Engineer: The target is a DUF4164 domain-containing protein from Hyphomicrobiales: MAGTRTLSEIEARIGIIQDNIRQLIEQATATSGAESEALVSDRIAQQTEELERLTHERDALAKKTS

The starting antibody Fv, numbered sequentially along each chain, is: VH: QVQLVQSGAEVKKPGSSVKVSCKASGGSISSSIISWVRQAPGQGLEWMGWIIPIVGTTNYAQKFQGRVIITADESSNTAYMELNSLKSEDTAVYYCAKLLRGYGTDSPGLGVWAFGIWGQGTMVTVSS VL: DIVLTQTPLSLPVSLGDQASISCRSSQSLVNIIGDTRLHWYLQKPGQSPKLLIYKASNRASGVPDRFSGSGSGTDFTLKISRVEAEDLGVYFCSQGLRYSSFTFGAGTKLELK

Analyst: Every structure and binding outcome here is a computer prediction, not a measurement.

Engineer: What does light-chain Ile32 to Ser do?

Analyst: It ranks better and becomes the running best. In CDR-L1, isoleucine rests against target Leu39, while serine only grazes Leu39 and Asp42. A small polar group may suit the neighboring acid, though the contacts don't clearly explain the gain.

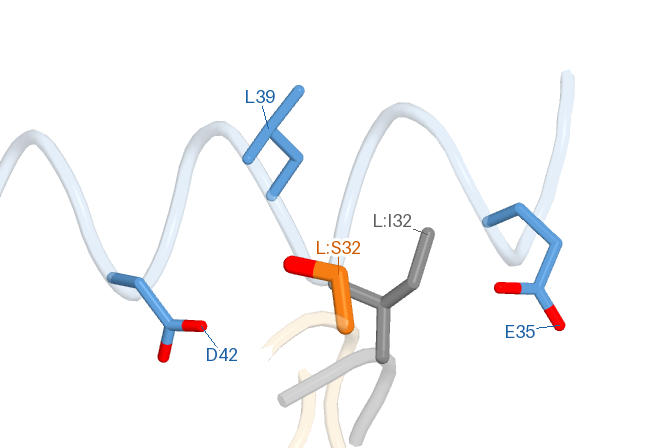
Light-chain Ile32 to Ser, with the old side chain gray, the new one orange, and target Glu35, Leu39 and Asp42 blue. These views use one predicted model apiece and draw its polar contacts as dashes; only those that persist from model to model count as bonds in the text.

Engineer: Next door, what about light-chain Asn31 to Lys?

Analyst: That ranks worse. A hydrogen bond to target Asp42 becomes a salt bridge, but light-chain Leu97 and Arg98 lose interactions with target Ala38 and Ala34, and heavy-chain Lys98 loses its salt bridge to target Glu52. The longer side chain may unsettle the wider fit.

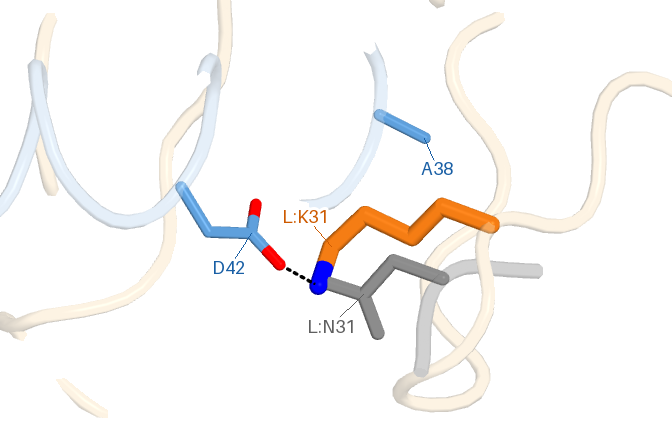
Light-chain Asn31 to Lys, with target Ala38 and Asp42.

Engineer: And heavy-chain Ser31 to Gln, in CDR-H1?

Analyst: It ranks far worse. Serine sits against target Leu51 and Glu52 and hydrogen-bonds to Thr55. With glutamine, the complex cannot be modelled reliably, so crowding is only a guess.

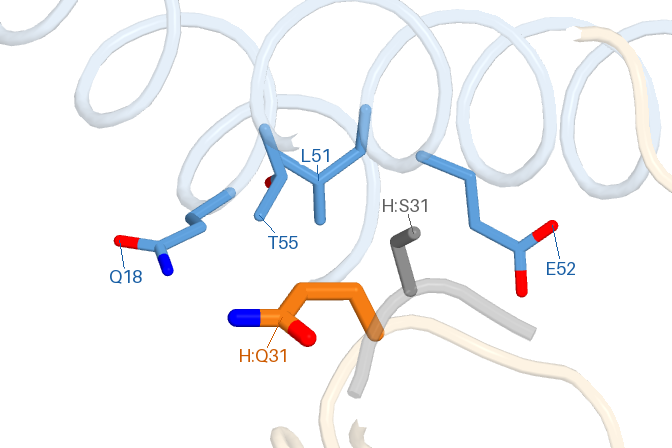
Heavy-chain Ser31 to Gln, with target Gln18, Leu51, Glu52 and Thr55.

Engineer: How does heavy-chain Ser31 to His compare?

Analyst: Histidine also ranks far worse than the running best, with no dependable placement. Its ring can form hydrogen bonds, but may not fit where serine's hydroxyl meets target Thr55.

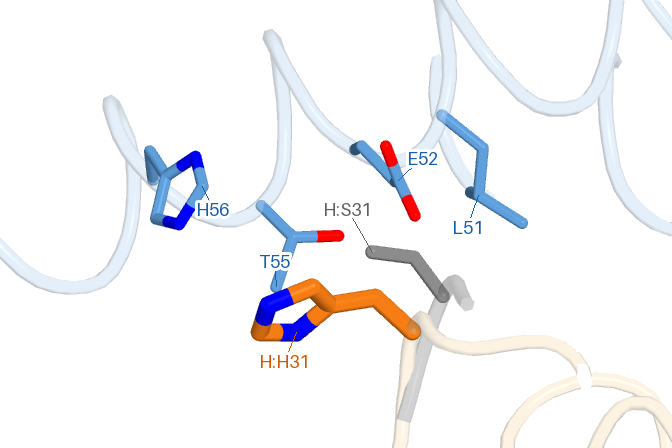
Heavy-chain Ser31 to His, with target Leu51, Glu52, Thr55 and His56.

Engineer: What happens with light-chain Tyr99 to Ile, in CDR-L3?

Analyst: The design ranks worse. Tyrosine spans target Ala28, Glu37, Val40, Ser41 and Ile44. Isoleucine keeps the backbone hydrogen bond to Ser41 but no longer reaches Glu37 or Val40, and other contacts rearrange. A broad ring probably covers this patch more fully.

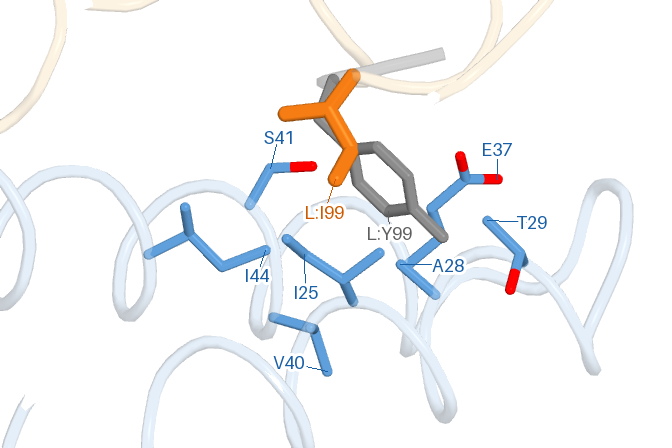
Light-chain Tyr99 to Ile, with target residues including Ala28, Glu37, Val40 and Ile44.

Engineer: Take heavy-chain Ile33 to Leu together with heavy-chain Trp113 to Tyr.

Analyst: The pair ranks worse. In CDR-H1, leucine loses isoleucine's contact with target Thr48. In CDR-H3, tyrosine preserves tryptophan's hydrogen bond to the target Ser41 backbone but gives up Ile44. Either loss could be responsible.

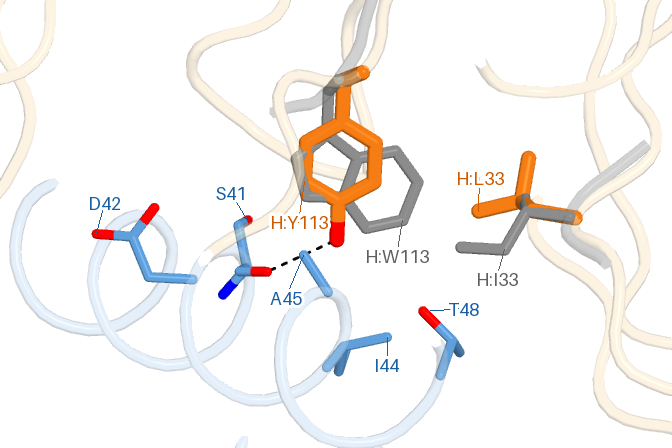
Heavy-chain Ile33 to Leu and Trp113 to Tyr, with target Ser41, Ile44, Ala45 and Thr48.

Engineer: What about heavy-chain Leu110 to Thr with Gly111 to Trp, both in CDR-H3?

Analyst: Together they rank far worse. Leu110's backbone hydrogen-bonds to target Glu49, and Gly111 skims target Asp42, Ala45 and Glu49. The mutant's arrangement is uncertain. Tryptophan may overfill the glycine's space, but the mutations' effects can't be separated.

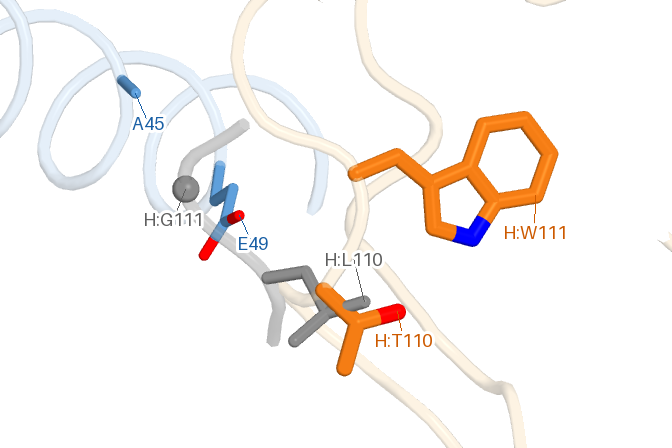
Heavy-chain Leu110 to Thr and Gly111 to Trp, with target Ala45 and Glu49.

Engineer: In CDR-H2, how does heavy-chain Val55 to Tyr fare?

Analyst: It ranks far worse. Valine nestles against target Gln18, Ile21 and Arg22, whereas tyrosine yields no trustworthy model. This stretch of helix may need a compact hydrophobic group.

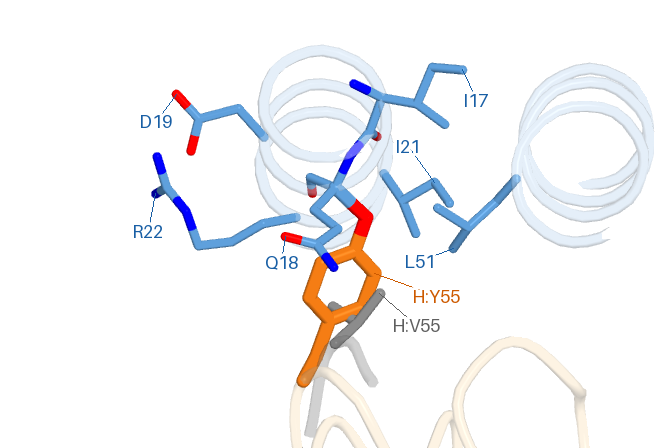
Heavy-chain Val55 to Tyr, with target residues including Gln18, Ile21 and Arg22.

Engineer: And heavy-chain Ser31 to Tyr?

Analyst: This ranks far worse, again without a reliable model. Tyrosine has a hydroxyl, but carries it on a long ring, presumably too far out to copy serine's bond to target Thr55.

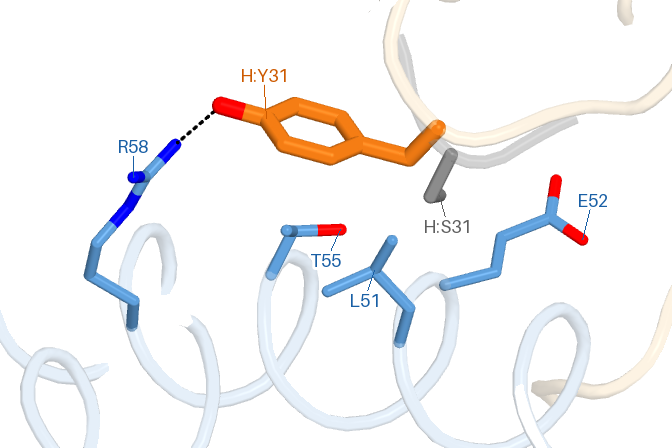
Heavy-chain Ser31 to Tyr, with target Leu51, Glu52, Thr55 and Arg58.

Engineer: What does heavy-chain Trp113 to Leu do alone?

Analyst: Leucine ranks far worse. Tryptophan covers target Ser41, Ile44 and Ala45 and donates a hydrogen bond to the Ser41 backbone. The mutant's placement is unresolved, but leucine offers neither a ring nor a side-chain donor, and both may matter.

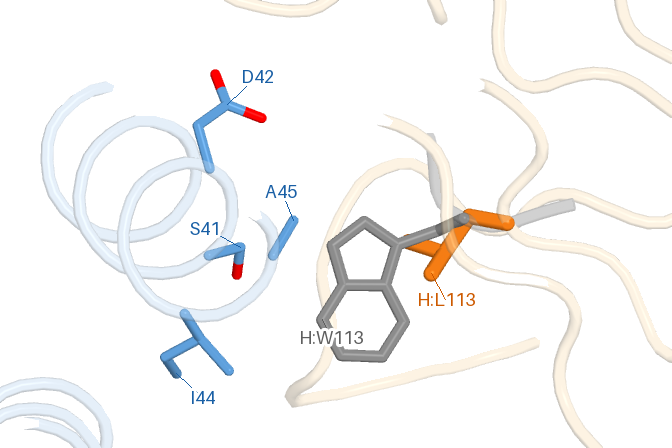
Heavy-chain Trp113 to Leu, with target Ser41, Asp42, Ile44 and Ala45.

Engineer: How about heavy-chain Arg101 to Thr, in CDR-H3?

Analyst: It ranks better and joins light-chain Ser32 in the running best. Arginine lies along target Thr48 and Glu49, hydrogen-bonding to Thr48. Threonine keeps the Glu49 contact and bonds to Glu52 instead, while heavy-chain Ile52 loosens from target Thr48. Even beside acids, a short hydroxyl group apparently can fit better than a long positive side chain.

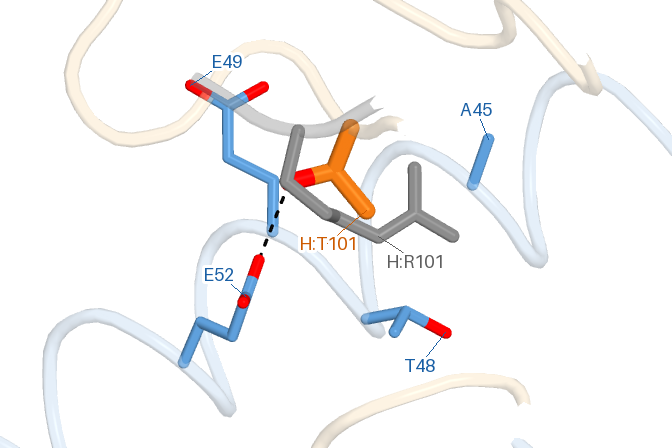
Heavy-chain Arg101 to Thr, with target Ala45, Thr48, Glu49 and Glu52.

Engineer: Now consider heavy-chain Ile52 to Leu with light-chain Tyr99 to Phe.

Analyst: The combination ranks better, so both enter the running best. In CDR-H2, leucine settles against target Ile21, which isoleucine only brushes. Phenylalanine keeps tyrosine's contacts, suggesting the hydroxyl is dispensable. Heavy-chain Leu99 also meets target Ala45, and heavy-chain Gly109 gains a backbone hydrogen bond to target Gln46. Neither mutation can take sole credit.

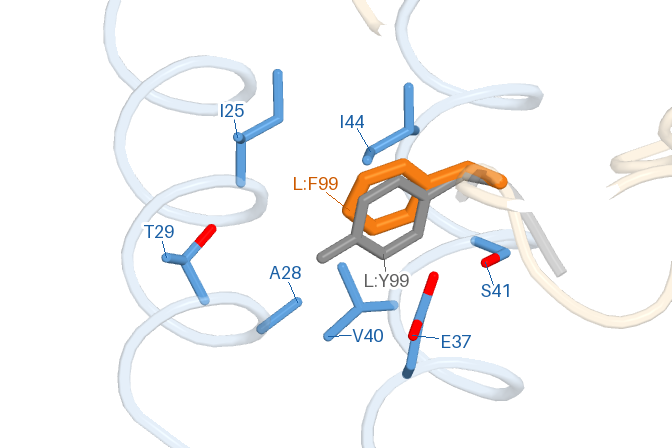
Light-chain Tyr99 to Phe, with target residues including Ala28, Val40 and Ile44.

Engineer: What comes of heavy-chain Tyr103 to Gln, in CDR-H3?

Analyst: The result ranks far worse. Tyrosine lies across target Glu52, Arg53 and His56, hydrogen-bonding to His56, while glutamine finds no lasting partner. The loop also loses backbone bonds to target Gln46 and Glu49, so the ring may help anchor it.

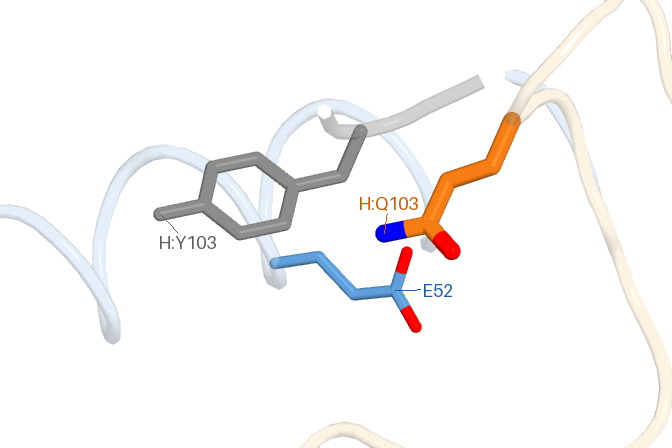
Heavy-chain Tyr103 to Gln, with target Glu52 and the old binder overlaid on the new pose.

Engineer: And light-chain Ser32 to Val with light-chain Phe99 to Thr?

Analyst: These rank far worse. Valine adds contact with target Glu35 and Leu39, but threonine keeps only Ser41 from phenylalanine's patch and loses the backbone hydrogen bond. Losing the ring is a plausible cause, as with isoleucine earlier, though valine may contribute.

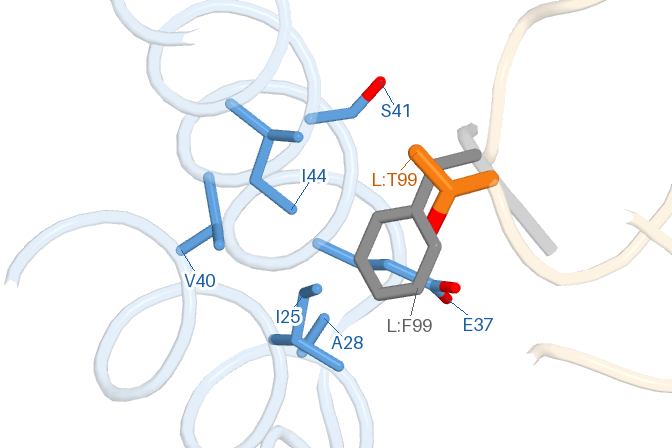
Light-chain Phe99 to Thr, with target residues including Val40, Ser41 and Ile44.

Engineer: What about heavy-chain Gly111 to Leu plus Trp113 to Met?

Analyst: That design ranks far worse. Leucine presses against target Asp42, Ala45 and Gln46, which glycine merely skims. Methionine only brushes Ala45, giving up tryptophan's hold on Ser41 and Ile44. This fits a need for the large ring, although the round doesn't isolate it.

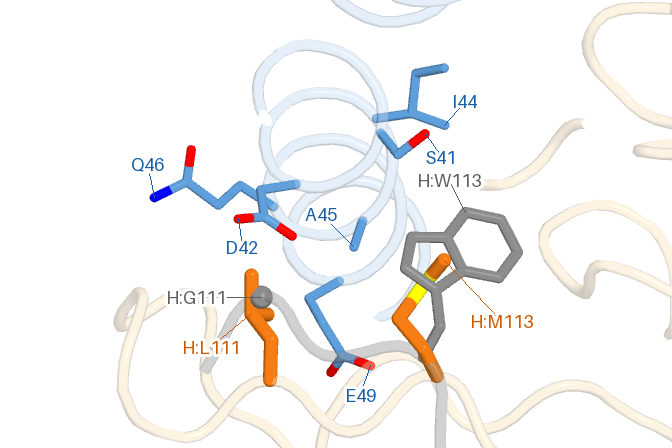
Heavy-chain Gly111 to Leu and Trp113 to Met, with target residues including Ser41, Ile44, Ala45 and Gln46.

Engineer: How does heavy-chain Ser31 to Asp do?

Analyst: Aspartate ranks far worse. Serine's contacts with target Leu51 and Thr55 disappear, and the binder shifts. Repulsion from target Glu52 is possible, but the neutral replacements also fare badly, so size is the likelier common thread.

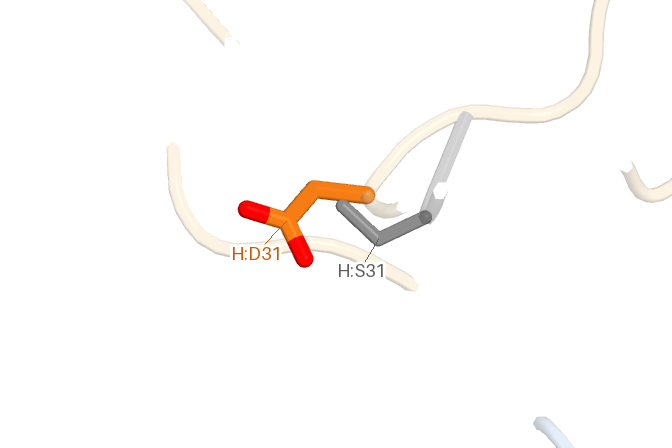
Heavy-chain Ser31 to Asp, with the old binder overlaid on the new pose.

Engineer: And light-chain Arg98 to Gln, in CDR-L3?

Analyst: It ranks far worse. Arginine lies against target Ala34 and Glu37, while glutamine keeps only Glu37, and heavy-chain Leu99 leaves target Ala45. Arginine's reach and charge may suit this acidic stretch, though these modest changes hardly explain so large a drop.

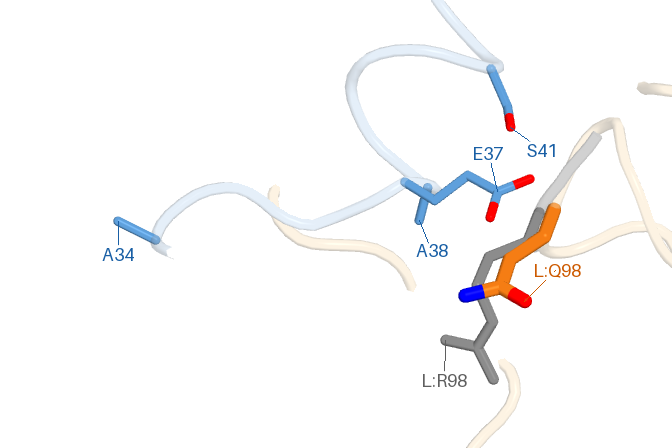
Light-chain Arg98 to Gln, with target Ala34, Glu37, Ala38 and Ser41.

Engineer: Which design comes out best overall?

Analyst: The one from round twelve, carrying light-chain Ser32 and Phe99 with heavy-chain Leu52 and Thr101. It ranks far better than the start, and its interface is predicted with confidence.

Its sequence is: VH: QVQLVQSGAEVKKPGSSVKVSCKASGGSISSSIISWVRQAPGQGLEWMGWILPIVGTTNYAQKFQGRVIITADESSNTAYMELNSLKSEDTAVYYCAKLLTGYGTDSPGLGVWAFGIWGQGTMVTVSS VL: DIVLTQTPLSLPVSLGDQASISCRSSQSLVNSIGDTRLHWYLQKPGQSPKLLIYKASNRASGVPDRFSGSGSGTDFTLKISRVEAEDLGVYFCSQGLRFSSFTFGAGTKLELK

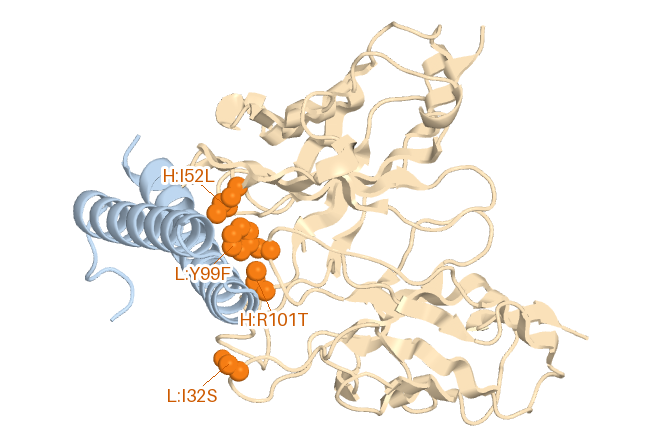
The final complex, with the target pale blue, the binder pale orange and the mutated side chains as orange spheres.

Engineer: So what does this target want from a binder?

Analyst: The predictions favor aromatic anchors along its helices: light-chain Phe99 over target Val40 and Ile44, heavy-chain Trp113 at target Ser41, and heavy-chain Tyr103 beside target His56. They favor modest hydrophobic groups, heavy-chain Leu52 and Val55, around target Ile21.

Short, neutral polar side chains are preferred at heavy-chain 31 and 101 and light-chain 31 and 32. Long, positive light-chain Arg98 is worth keeping beside target Glu37, as are the untested salt bridges from light-chain Arg37 to target Asp42 and heavy-chain Lys98 to target Glu52.

The predictions argue against removing the rings, enlarging heavy-chain Ser31 or Val55, or assuming that a new positive charge helps simply because an acid is near. Heavy-chain Gly111 is safest left small, though it is only ever changed alongside another residue.